# Shaping a nanobody interface against a DUF3850 protein

The target is a DUF3850 domain-containing protein from the Alteromonas/Salinimonas group. The site is a patch of strands bordered by loops and helices.

Target sequence: MKIQIVLTDGAIRNSYINLRGHLDKFADRFIGAADMTRKGQYLKLDVGSGVSFETDVCGKHQRFRNRSVLKVLNDRFNFVAGDVLVIEQLTEGNWKVSIA

The binder is a 119-residue nanobody, starting from: QVQLQESGGGLVQAGGSLRLSCAASGTIVSENVMGWYRQAPGKQREWVAGILIDGITVYADFVKGRFTISRDNAKNTVFLQMNSLKPEDTAVYYCNRLGASRSDRGSPWGKGTQVTVSS

Backbone model:
Amino acid sequence: MKIQIVLTDGAIRNSYINLRGHLDKFADRFIGAADMTRKGQYLKLDVGSGVSFETDVCGKHQRFRNRSVLKVLNDRFNFVAGDVLVIEQLTEGNWKVSIA
Amino acid sequence: QVQLQESGGGLVQAGGSLRLSCAASGTIVSENVMGWYRQAPGKQREWVAGILIDGITVYADFVKGRFTISRDNAKNTVFLQMNSLKPEDTAVYYCNRLGASRSDRGSPWGKGTQVTVSS
């Protein structure tokens, strides 16, 4: 399964990956509340070059909670608005993130 | 070979509306994330709007609800409805697959369609 995310200026500036419209693609156990004390189970995001991150999905804000994912990718690729991320499911809890 | 033909531009007064069309061949618009870019003289091409494979739409911040992207999959065509046009919207408008502006991808561009908004 693949998810495509179009990056906006706001998302780049604030380092978030907006999952609006895609929450149903994640098992409920990975989806946590907005409260940091009620996080979901962590999934693993492989961003290439031997780098990976753990994060849950914030159900309220509909995004990956860990902002370091986009920060590292942006340092590597210098995103502009309209760039597309591809988020590919390898297993239920292991995903790969790349640029389209 | 992918070919993209933009049309529907023209001269319009501020506050007016235009509807742009993009006829595609050699690619299937419903199987790609499609979008619109624009380029004013002396400026870099910038992203305007996108439509995802599942039909979700996304817009650049400057659009502020004035434009609507859509597609007709049977006609393999993408549209941009532009309302409340401002002089700063004056540019050549291009459609493409989103991400095409990155130089390492080598994506083709059409000739574009000129939009001119007079005050």

Numbering runs sequentially along each chain, with no antibody scheme. All structures and binding outcomes here are computed, and none has been measured.

At the start, the binder's framework Trp47 lies against target Val6, Thr8, Ala81 and Gly82, while binder Leu52, Val58 and Leu98 also gather around target Val6. Each mutant is made from the best design so far, called the template, and substitutions always refer to the binder.

## CDR3 and target Asp83

The binder with Arg102Tyr is predicted to underperform the template by a wide margin. Arg102 in CDR3 forms a salt bridge with target Asp83, hydrogen-bonds to the backbone of target Phe77 and rests against target Ile99. Tyrosine cannot supply the charge, a plausible cause, although this mutant yields no reliable pose to inspect.

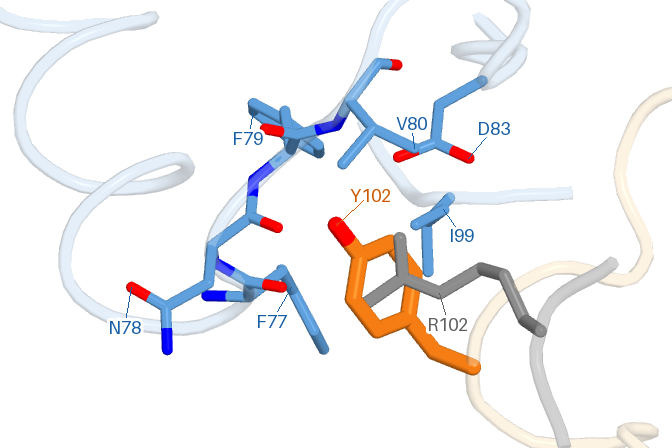
Arg102Tyr is laid onto the template's pose, with the old side chain gray, the new one orange and target residues, including Phe77, Asp83 and Ile99, blue. Throughout, dashed lines are the polar contacts of just the one model drawn; a bond that most other predictions lack is treated as absent in the text.

All told, the Leu52Asp, Leu98Lys and Arg102Pro mutant is predicted to bind more weakly. Asp52 trades packing against target Gln4 and Val6 for a hydrogen bond to target His22. Lys98 leaves target Val6 and pairs with target Asp83, while Pro102 keeps none of the arginine's contacts. The losses apparently outweigh the gains, even with a new salt bridge from binder Asp54 to target Lys25. The starting design remains the template.

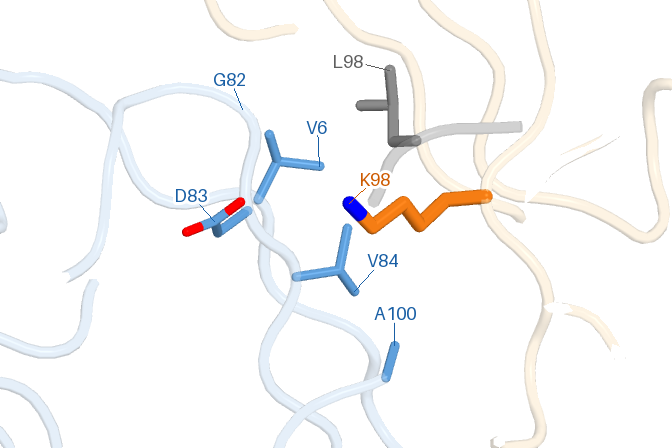
Leu98Lys is shown with target Val6, Asp83 and Val84.

## The loops on either side of the strands

Predicted affinity after Leu52Thr, Asp54Glu and Ser101Arg stands far above that of the template. Neither Asp54 nor Ser101 has a lasting contact beforehand. Now Glu54, one methylene longer, lies against target His22 and pairs with target Lys25, while Arg101 reaches target Val80 and pairs with target Asp83. Thr52 only grazes the leucine's former partners. Binder Ile56 also settles onto target Gly21 and His22, and binder Asp61 pairs with target Arg13. Matching charges probably help, but no single substitution can take the credit. All three carry forward.

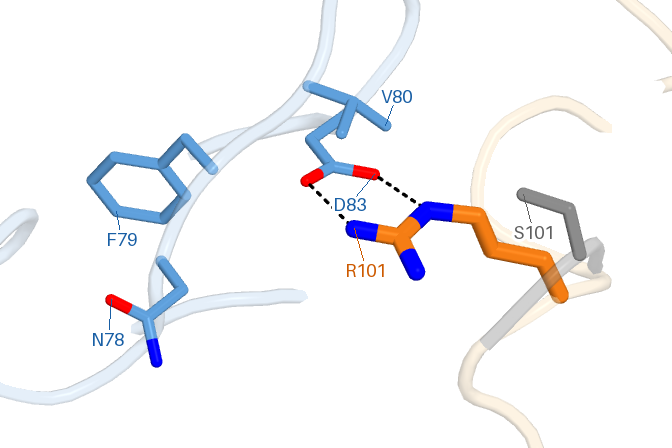
Ser101Arg is shown with target Asn78, Val80 and Asp83.

For Thr52Gly, Ile56Val and Arg101Asp, the computed verdict is severely detrimental. No dependable pose emerges, so any explanation rests on the old contacts. Two CDR2 side chains shrink, including the one covering target Gly21 and His22, and the arginine paired with target Asp83 becomes an acid that should repel it.

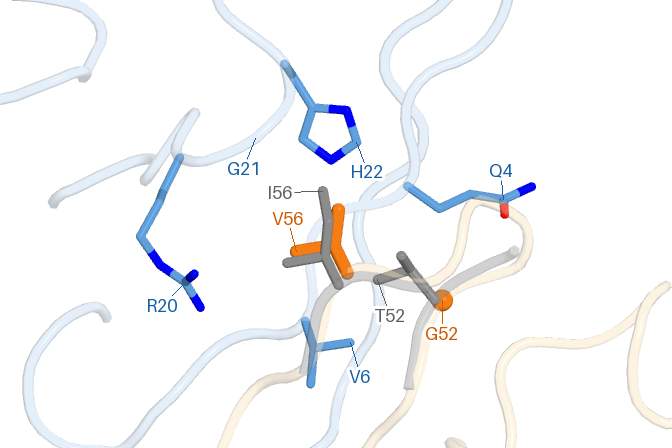
Ile56Val and Thr52Gly are shown with target Gln4, Val6, Gly21 and His22.

Once Ser103Lys is made, the binder is expected to grip the target about as tightly as the template does. Neither side chain holds a contact, which suggests that extra positive charge in CDR3 does little without a partner. Ser103 stays.

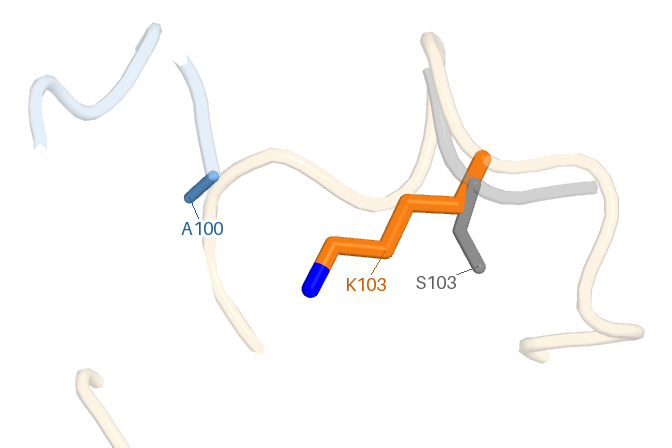
Ser103Lys is shown with target Ala100.

The binder with Glu54Ser, Ile56Val and Arg101Asp is predicted to underperform the template. Ser54 loses the salt bridge to target Lys25, Val56 merely brushes the target loop from Arg20 to His22, and Asp101 puts a negative charge near target Asp83. New packing of binder Val33 and Leu98 against target Val84 seems too little to compensate.

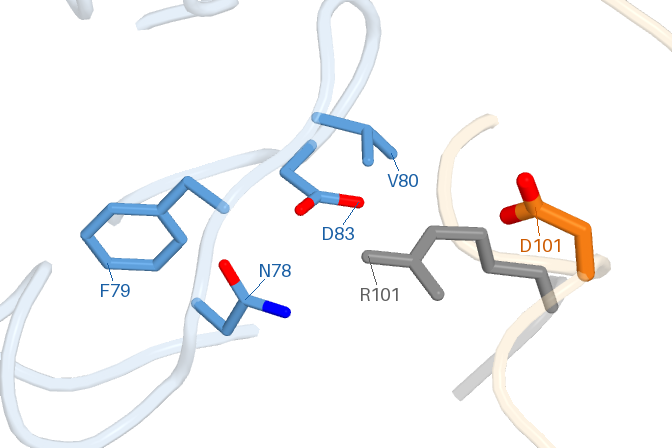
Arg101Asp is shown with target Asn78, Val80 and Asp83.

## CDR2 along target Gln4, Val6 and His22

All told, the Val58Thr and Ala100Val mutant is predicted to bind more strongly, and it becomes the template. Thr58 sits against target Val6 as the similarly shaped valine does, and binder position 100 has no persistent contact either way. Binder Val33 gains target Val84, while binder Glu54, Arg101 and Arg102 lose some contact. The contacts do not clearly explain the gain.

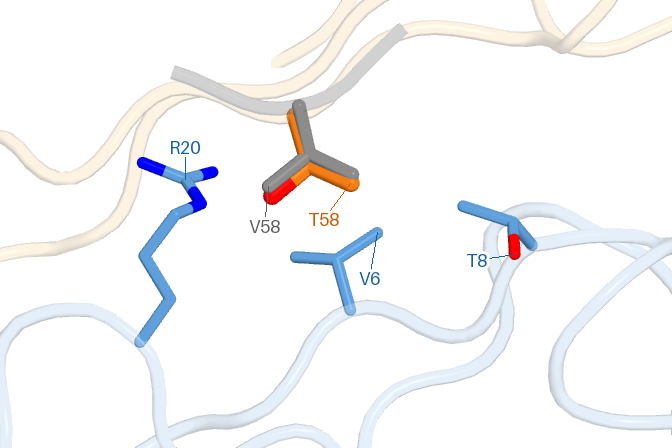
Val58Thr is shown with target Val6, Thr8 and Arg20.

Modelled affinity after Ile53Thr stands above that of the template. Isoleucine hardly reaches target Gln4, whereas threonine nestles against it and hydrogen-bonds through both backbone and side chain. A small hydroxyl-bearing residue suits a glutamine amide, which likely explains the benefit. Binder Arg101 also gains a hydrogen bond to the backbone of target Asn78. Thr53 joins the template.

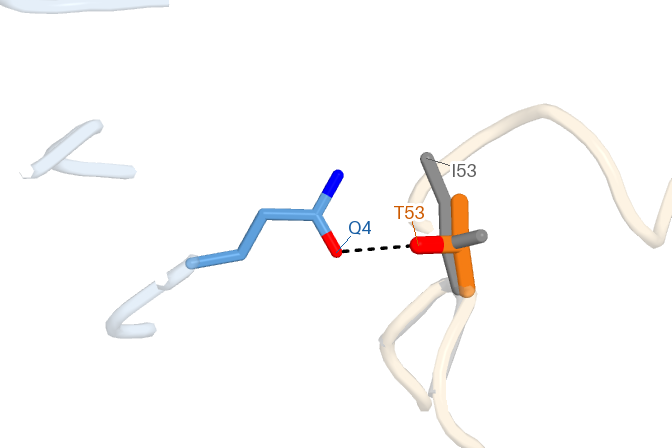
Ile53Thr is shown with target Gln4.

For Thr58Met, the predicted verdict is detrimental. Methionine keeps the contact with target Val6 and adds target Thr8, so lost packing is not the explanation. Perhaps a long, flexible side chain fits this spot less well than a compact, branched one.

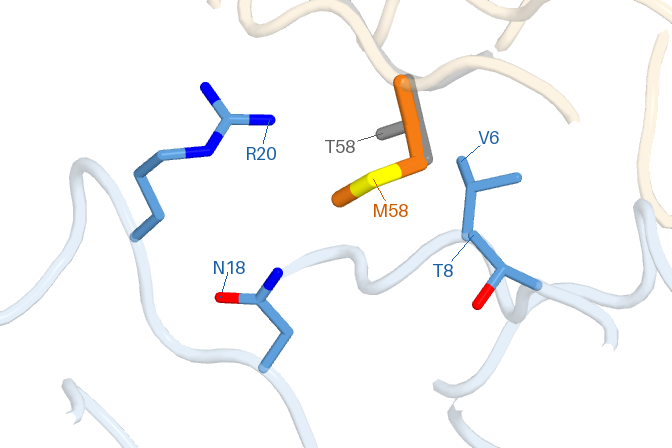
Thr58Met is shown with target Val6, Thr8, Asn18 and Arg20.

Once Ile56Ser is made, the binder is expected to grip more loosely than the template does. Isoleucine covers target Gly21 and His22, while serine makes no lasting contact, and binder Arg101 loses its bond to the backbone of target Asn78. This target loop appears to need nonpolar bulk against it, which the exposed backbone at a glycine can readily accept.

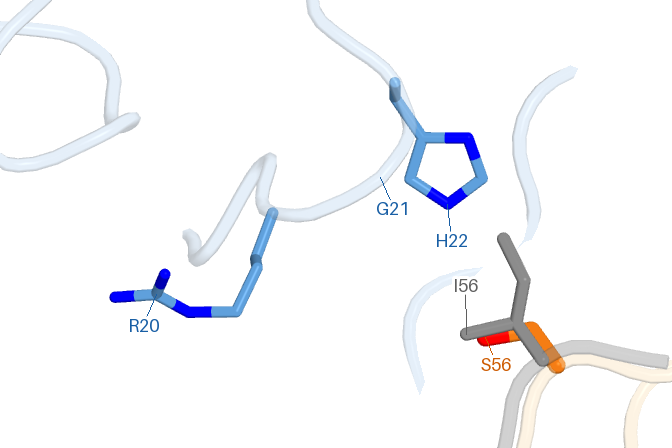
Ile56Ser is shown with target Arg20, Gly21 and His22.

## The charged edges and the strands between them

The binder with Thr52Ile, Thr53Arg and Arg101Ser is predicted to fall far short of the template. Ile52 and Arg53 both still touch target Gln4, and the backbone hydrogen bond survives, but the side-chain bond from Thr53 is gone. Ser101 gives up the salt bridge to target Asp83 and the bonds to the backbone of target Phe77 and Asn78. Binder Arg102 picks up target Asn78, apparently too little to offset polar losses in both CDRs.

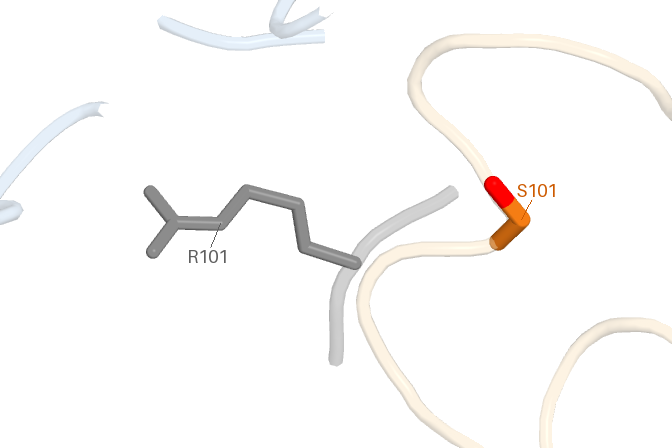
Arg101Ser is shown with the template laid onto the mutant's pose and no target residue close enough to draw.

All told, the Glu54Ser and Ile56Asp mutant is predicted to bind more weakly. Ser54 loses the pairing with target Lys25, and Asp56 exchanges packing against target Gly21 and His22 for a hydrogen bond to that histidine. An acid at position 56 does not seem to replace the glutamate and isoleucine together.

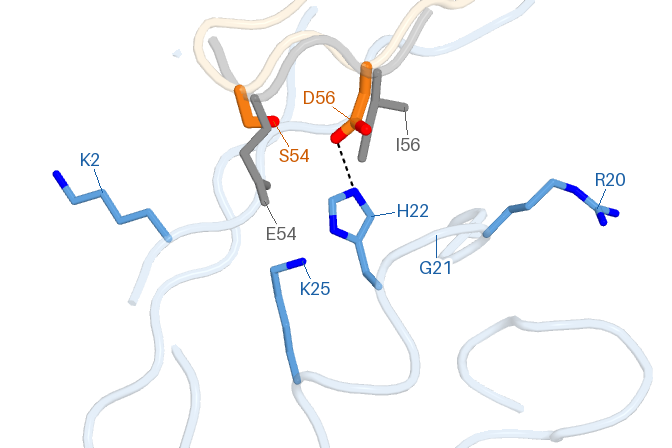
Ile56Asp and Glu54Ser are shown with target Gly21, His22 and Lys25.

Computed affinity after Tyr59Phe, Leu98Ile and Arg101Gln stands below that of the template. Position 59 only skims target Thr8 either way. Position 98 shifts from target Val6 to target Val84, which binder Val33 no longer touches. Gln101, polar but neutral, keeps none of the arginine's contacts. That loss is a likely contributor, though it cannot be separated from the repacking.

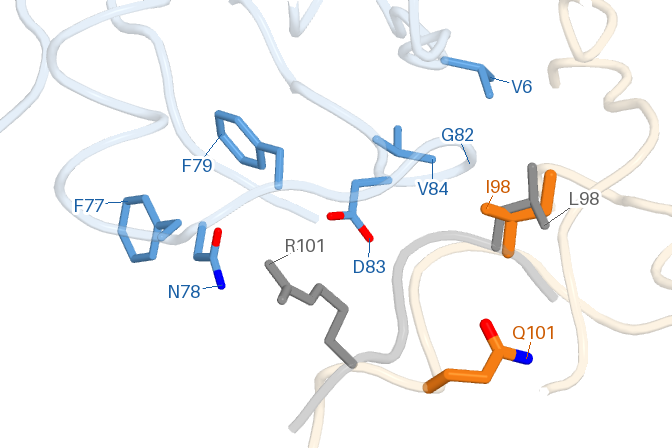
Arg101Gln and Leu98Ile are shown with target Val6, Phe77, Asn78, Asp83 and Val84.

For Val33Ser with Gly99Val, the modelled verdict is detrimental. In CDR1, Ser33 hydrogen-bonds to target Gln4 in place of valine's packing against target Gln4 and Val84. Val99 gains a backbone hydrogen bond with target Val84, and binder Arg105 pairs with target Asp83. However, binder Thr53 loses its whole hold on target Gln4, so the new bonds may come at the expense of better ones.

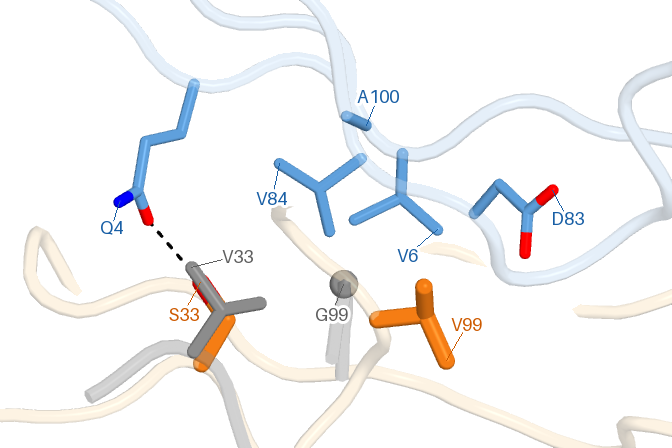
Val33Ser and Gly99Val are shown with target Gln4, Val6, Asp83 and Val84.

Once Glu54Asn, Val100Ala and Arg101Asp are made, the binder is expected to grip more loosely than the template does. Neutral Asn54 drops the salt bridge to target Lys25, and Asp101 faces the like charge of target Asp83. Binder position 100 still has no stable partner. Breaking both charge pairs is the simplest reading.

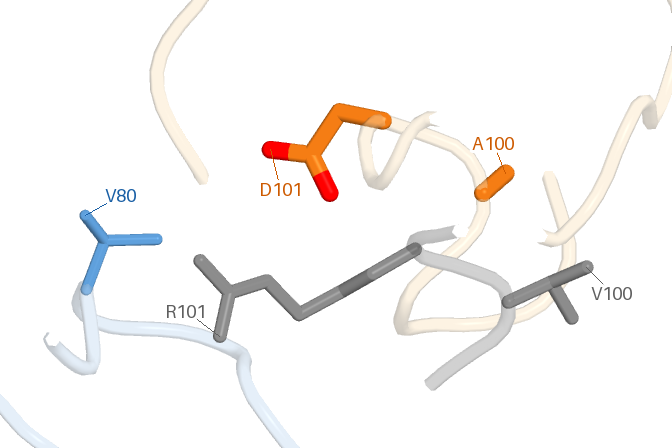
Arg101Asp and Val100Ala are shown with target Val80, with the template laid onto the mutant's pose.

The binder with Val33Tyr, Thr52Arg and Arg101Ile is predicted to underperform the template badly, and its pose cannot be assigned with confidence. Judging from the template, two much larger side chains may crowd target Gln4, while isoleucine cannot reproduce the arginine's polar contacts with target Phe77, Asn78 and Asp83.

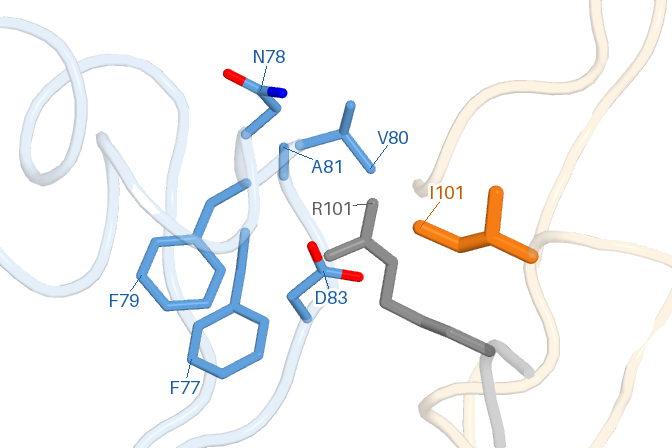
Arg101Ile is laid onto the template's pose beside target Phe77, Asn78, Val80 and Asp83.

## The whole interface

The best design is the template established by Ile53Thr. It carries Leu52Thr, Ile53Thr, Asp54Glu, Val58Thr, Ala100Val and Ser101Arg, has a confidently modelled interface, and is predicted to bind far better than the starting nanobody.

Final sequence: QVQLQESGGGLVQAGGSLRLSCAASGTIVSENVMGWYRQAPGKQREWVAGITTEGITTYADFVKGRFTISRDNAKNTVFLQMNSLKPEDTAVYYCNRLGVRRSDRGSPWGKGTQVTVSS

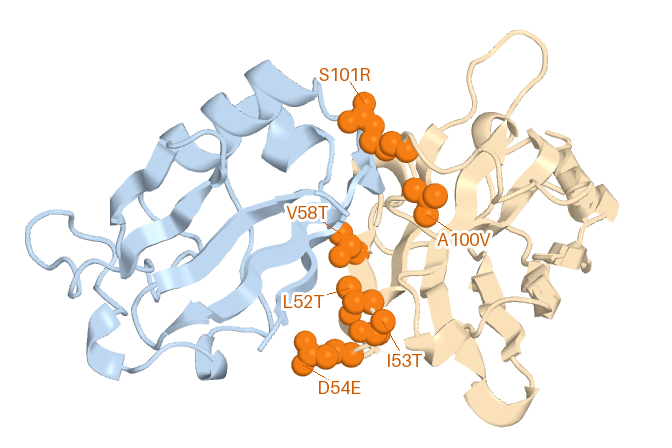
The final complex is shown with the target pale blue, the binder pale orange and side chains that differ from the start as orange spheres.

The predictions favor a packed center with complementary charges on either side. In the center, binder Trp47, Thr58 and Leu98 cover target Val6, and binder Val33 touches target Val84. Target Gln4 is well served by compact neighbors, especially a hydrogen-bonding threonine at binder position 53.

On one side, the favored binder has glutamate at 54 for target Lys25 and isoleucine at 56 for target Gly21 and His22. On the other, it has arginine at 101 for target Asp83 and the nearby backbone, and it retains Arg102.

The predictions argue most directly against serine at binder position 56, methionine at 58 and, in the starting design, tyrosine at 102. They also disfavor every mutant that removes Arg101 or the acid at 54, or puts bulky tyrosine or arginine beside target Gln4, although those substitutions always come with others.